# Antibody mutations against a bacterial DUF2555 protein

The target is a bacterial DUF2555 domain-containing protein. Its site is mostly helical, with acidic loop residues alongside.

Target sequence: MTAIEMSKRNHIPNLTTEEVEELALRLESDDYRNPFDGLQDWHFLRAIAFQRPELVEPYIHLLDLEAYDEA

Starting antibody Fv: VH: EVQLVESGGGLVQPGGSLRLSCAASGFTFSDYIMNWVRQAPGKGLEWVGEIDGFGDLQTTHYAESVKGRFTISRDDSKNSLYLQMNSLKTEDTAVYYCARGNLIVKKKSSDESRAMPWGQGTTVTVSS VL: DIVMTQTPLSLSVTPGQPASISCKSSQSPLYSRKSRRLNWVLQKPGQSPQRLIYEVSKRISGVPDRFSGSGSGTDFTLKISRVEAEDVGVYYCMQSFLQWTFGQGTKLEIK

All structures and binding effects here are computed predictions, not measurements. Numbering runs sequentially along each chain. Antibody residues are marked heavy or light, and all others are the target's. Each candidate is compared with the parent, the best design so far.

## 1. Heavy Lys108 to Val

Q: Heavy Lys108 has no stable target contact. How does Val change binding?

A: Predicted binding stays about level, and the parent stands. Val only grazes Tyr68, probably too lightly to matter.

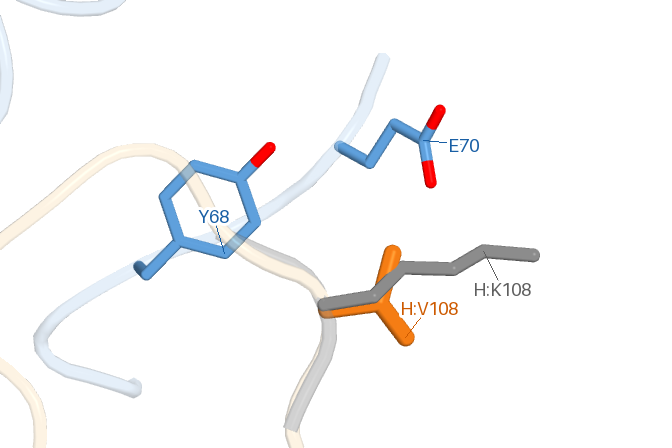
Heavy Lys108 (gray, overlaid on the new pose) to Val (orange), with target Tyr68 and Glu70 (blue). Here and below, any dashes link polar atoms that lie close in one sampled model; the text follows the consensus of the predictions, so the two can differ.

## 2. Light Leu98 to Met

Q: Light Leu98 rests against Arg46, Ala49 and Phe50. Is the Met candidate tighter or looser?

A: Looser, by prediction, so Leu stays. No reliable pose emerges, but branched Leu may fit this patch better than flexible Met.

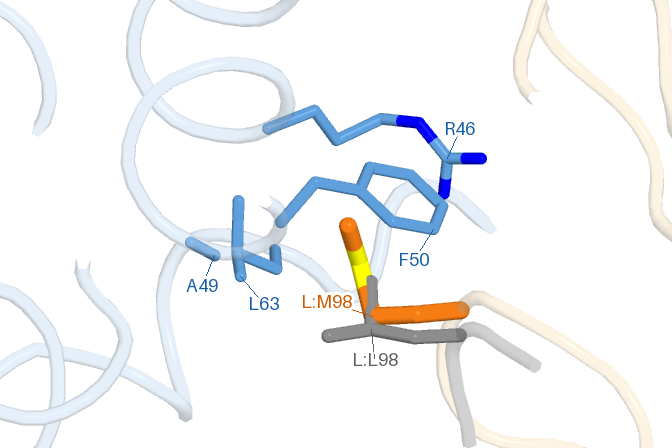
Light Leu98 to Met, with target Arg46, Ala49, Phe50 and Leu63.

## 3. Heavy Glu50 to Arg

Q: Heavy Glu50 forms a salt bridge with Arg46 and touches target Phe50. Is Arg worth trying?

A: Probably not; binding is predicted to fall, and Glu stays. The pose is uncertain, but Arg would presumably turn attraction to Arg46 into repulsion.

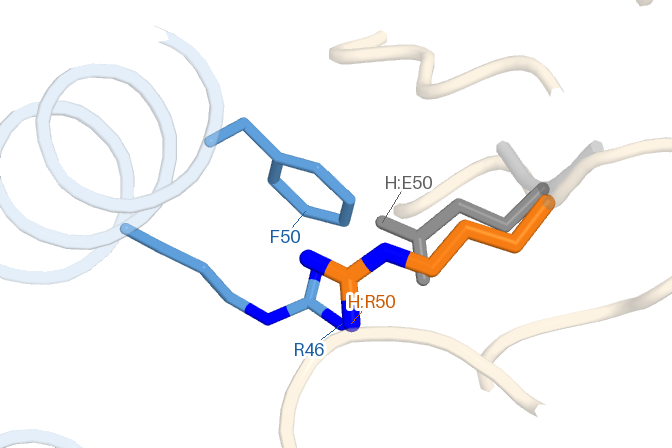
Heavy Glu50 to Arg, overlaid on the parent's pose, with target Arg46 and Phe50.

## 4. Heavy Ile104 to Thr

Q: Heavy Ile104 lies against His43. Would Thr be a gain or a loss?

A: A predicted gain, making this the parent. Thr brushes Leu39 and Leu65, while heavy Ser109 loses its hydrogen bond to Asp69. These contacts do not explain the improvement.

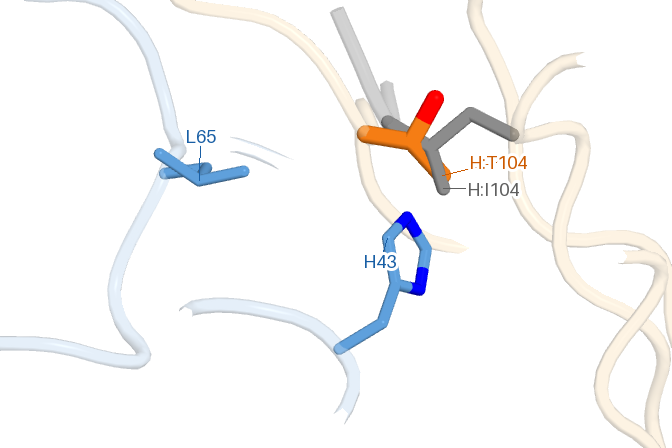
Heavy Ile104 to Thr, with target His43 and Leu65.

## 5. Heavy Asn102 to Pro

Q: Heavy Asn102 makes no lasting target contact. Is Pro tolerated?

A: Yes, and computed affinity even improves, so Pro carries forward. It makes no lasting contact either, and heavy Asp52 stops packing against His43. Pro may help by stiffening CDR-H3.

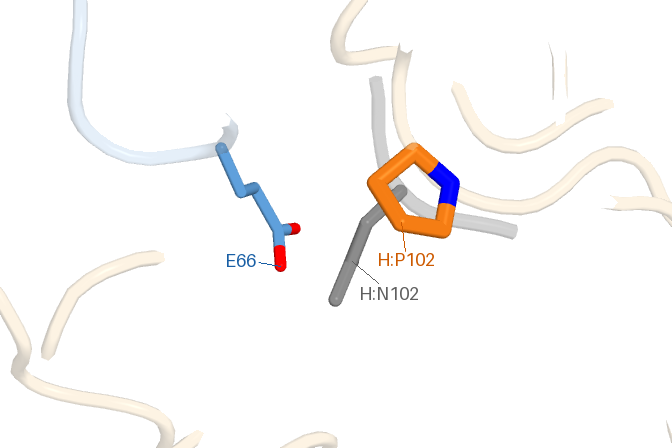
Heavy Asn102 to Pro, with target Glu66.

## 6. Heavy Gln58 to Val, light Arg33 to Gly

Q: Neither original residue consistently touches the target. Following both mutations, how does the candidate compare?

A: It is predicted to bind better, and both are kept. Neither new residue engages the target, but heavy Asp52 regains its His43 packing and Arg46 salt bridge, and heavy Leu57 meets His43. The effect looks indirect, and neither mutation can be credited alone.

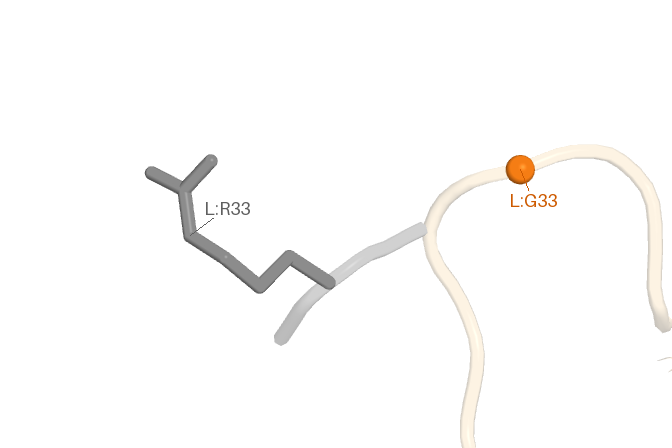
Light Arg33 to Gly, with the parent overlaid on the new pose and no target residue close enough to draw.

## 7. Heavy Glu50 to Trp

Q: Heavy Glu50 still pairs with Arg46 and touches target Phe50. What does Trp do to binding?

A: It sharply erodes predicted binding, so Glu remains. The pose is unresolved. Like Arg, Trp adds bulk and removes the negative charge, and either could be the cost.

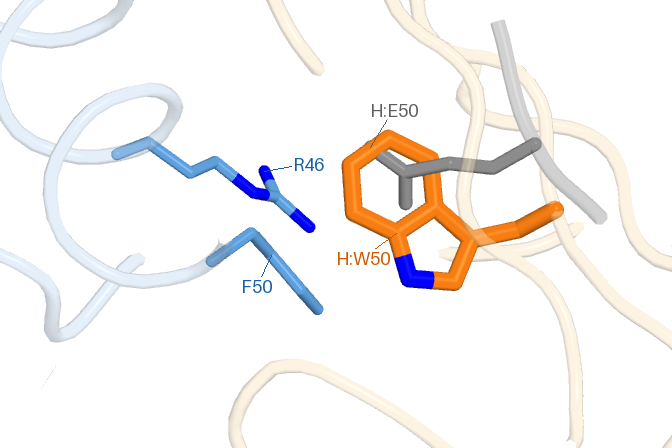
Heavy Glu50 to Trp, with target Arg46 and Phe50.

## 8. Heavy Asp52 to Ala, heavy Gly53 to Ala

Q: Heavy Asp52 packs and hydrogen-bonds with His43 and pairs with Arg46, while heavy Gly53 has no stable contact. Is the double Ala candidate tighter or looser?

A: Looser, as modelled, and the parent stands. Heavy Ala52 only skims His43, and heavy Ala53 makes no lasting contact. Heavy Leu57 loses His43 and Phe44, and heavy Thr59 loses Ala47, although heavy Arg114 gains a salt bridge to Asp69 and light Tyr31 meets Ile60. Losing the carboxylate is a plausible cause, but the mutations are not tested separately.

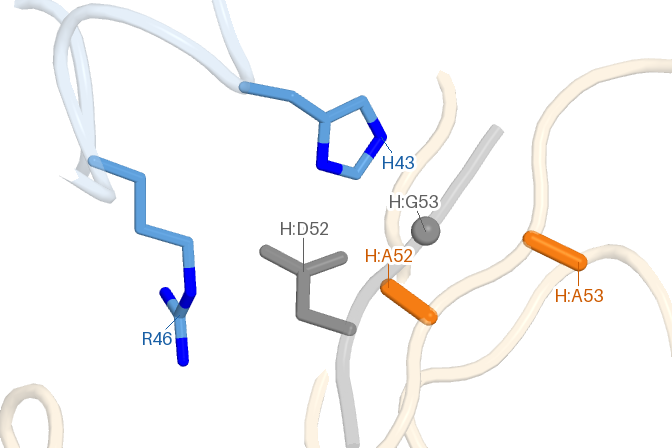
Heavy Asp52 to Ala and heavy Gly53 to Ala, with target His43 and Arg46.

## 9. Light Lys34 to Val

Q: Light Lys34 just reaches Asp64. Is Val worthwhile?

A: Not for binding; little change is expected, and Lys stays. Val makes no stable contact, suggesting a peripheral position. Heavy Leu57 and heavy Thr59 lose the same contacts as in candidate 8, here without evident cost.

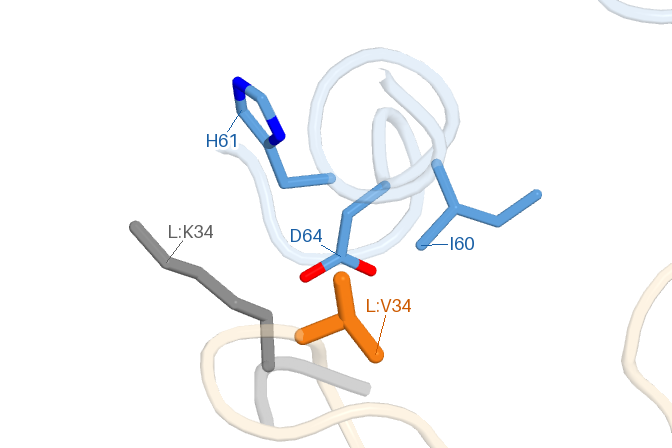
Light Lys34 to Val, with target Ile60, His61 and Asp64.

## 10. Heavy Pro102 to Met

Q: Heavy Pro102 has no consistent target partner. Would Met be a gain or a loss?

A: A computed gain, giving a new parent. Met settles against Trp42, and heavy Phe54 adds a backbone hydrogen bond to Gln40. A long, nonpolar side chain reaching the indole ring may help in this parent.

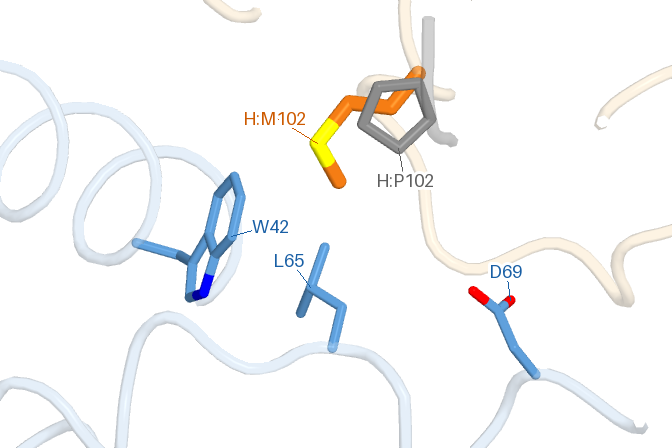
Heavy Pro102 to Met, with target Trp42, Leu65 and Asp69.

## 11. Heavy Asp52 to Glu

Q: Heavy Asp52 holds His43 and Arg46. Is Glu tolerated?

A: No, predicted affinity drops steeply, and Asp stays. Glu keeps those interactions, but the pose shifts. Heavy Phe54 loses its hydrogen bond to Gln40, heavy Leu57 leaves Phe44, and heavy Thr59 leaves Ala47. The extra methylene probably displaces CDR-H2.

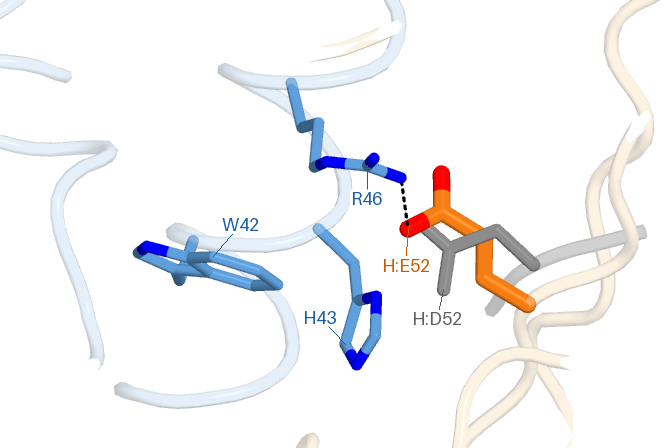
Heavy Asp52 to Glu, with target Trp42, His43 and Arg46.

## 12. Heavy Lys106 to Pro

Q: Heavy Lys106 lies against Leu39 and Tyr68. With Pro there, how does binding compare?

A: It is predicted to be comparable, so Lys remains. Pro keeps only the Leu39 contact, suggesting that the charge is dispensable.

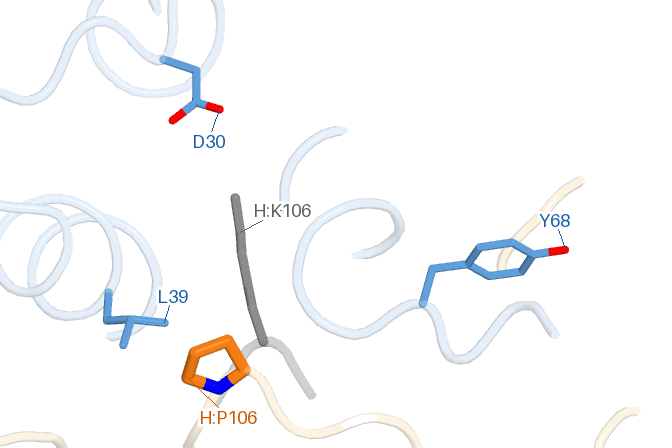
Heavy Lys106 to Pro, with target Asp30, Leu39 and Tyr68.

## 13. Heavy Met102 to Pro, heavy Lys106 to Pro

Q: Heavy Met102 touches Trp42, and heavy Lys106 touches Leu39 and Tyr68. How do two prolines change binding?

A: They leave modelled binding about as is, and neither is kept. Heavy Pro102 meets Leu65, heavy Pro106 contacts Leu39 and Tyr68, and heavy Ser109 hydrogen-bonds to Asp69. These may offset losing Trp42, so Met's advantage seems to depend on the surrounding loop.

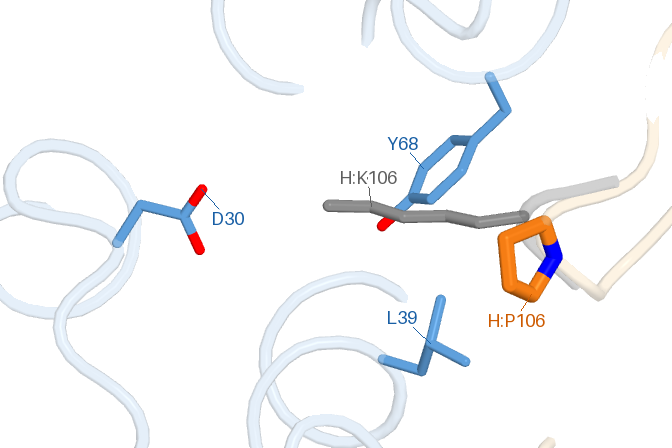
Heavy Lys106 to Pro in the double mutant, with target Asp30, Leu39 and Tyr68.

## 14. Light Tyr31 to Ile

Q: Light Tyr31 grazes Ile60. Is the Ile candidate tighter or looser?

A: Neither; predicted affinity roughly matches the parent's, and Tyr stays. Ile has no lasting contact, so the ring probably contributes little.

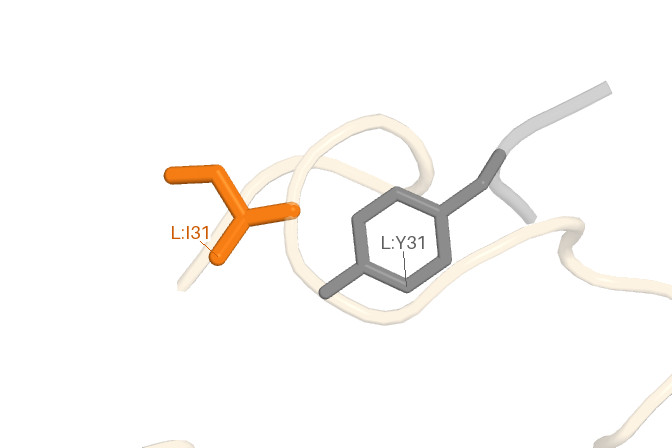
Light Tyr31 to Ile, with the parent overlaid on the new pose and no target residue close enough to draw.

## 15. Heavy Phe54 to His

Q: Heavy Phe54 nestles among Phe36, Leu39, Gln40 and His43, with a backbone hydrogen bond to Gln40. Is His worth trying?

A: Probably not; binding is predicted to fall greatly, and Phe stays. His merely brushes His43, the pose shifts, and heavy Leu57 and heavy Thr59 lose contacts. Heavy Lys106 gains a salt bridge to Asp30 and heavy Lys108 reaches Asp69, without compensating. The smaller, more polar ring likely suits this hydrophobic patch poorly.

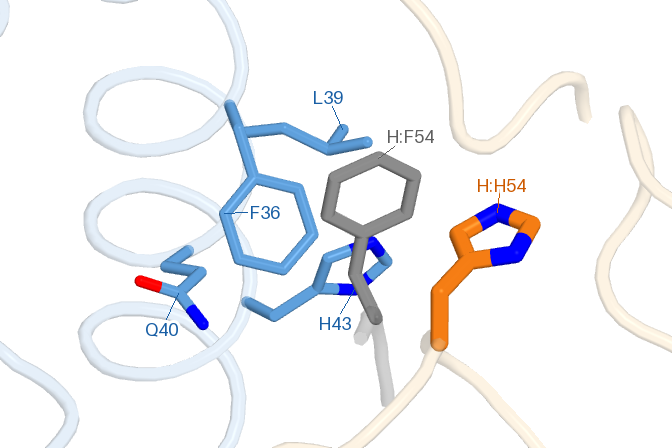
Heavy Phe54 to His, with target Phe36, Leu39, Gln40 and His43.

## What this target wants

The best design is candidate 10, carrying heavy Gln58 to Val, heavy Asn102 to Met, heavy Ile104 to Thr and light Arg33 to Gly. It is predicted to bind far better than the start, with moderate confidence in its interface.

Final sequence: VH: EVQLVESGGGLVQPGGSLRLSCAASGFTFSDYIMNWVRQAPGKGLEWVGEIDGFGDLVTTHYAESVKGRFTISRDDSKNSLYLQMNSLKTEDTAVYYCARGMLTVKKKSSDESRAMPWGQGTTVTVSS VL: DIVMTQTPLSLSVTPGQPASISCKSSQSPLYSGKSRRLNWVLQKPGQSPQRLIYEVSKRISGVPDRFSGSGSGTDFTLKISRVEAEDVGVYYCMQSFLQWTFGQGTKLEIK

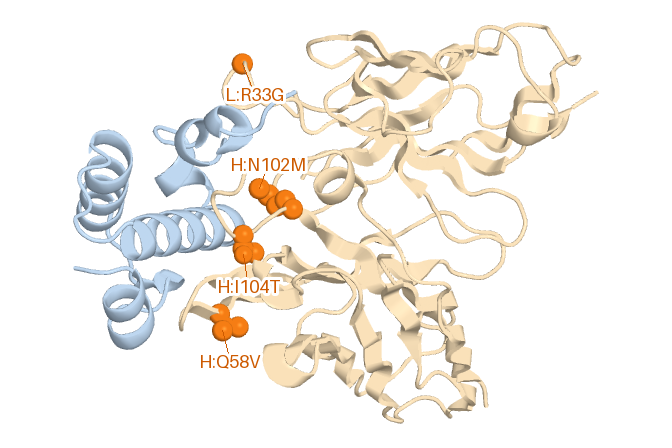
The final complex, with the target pale blue, the antibody pale orange and the mutated side chains as orange spheres.

The predictions favor acidic side chains facing Arg46: heavy Glu50 and the short heavy Asp52, which also hydrogen-bonds to His43. They favor hydrophobic packing nearby, with aromatic heavy Phe54 against Phe36 and Leu39, and branched light Leu98 against Ala49 and Phe50. In CDR-H3 they prefer heavy Thr104, which in the final model packs against His43 and makes a backbone hydrogen bond to it. Met or Pro is preferred over Asn at heavy position 102.

Heavy positions 106 and 108 and light positions 31 and 34 tolerate the substitutions tried. The predictions argue against bulky, nonacidic replacements for heavy Glu50, and against seemingly conservative swaps in the core: heavy Asp52 to Glu, heavy Phe54 to His and light Leu98 to Met.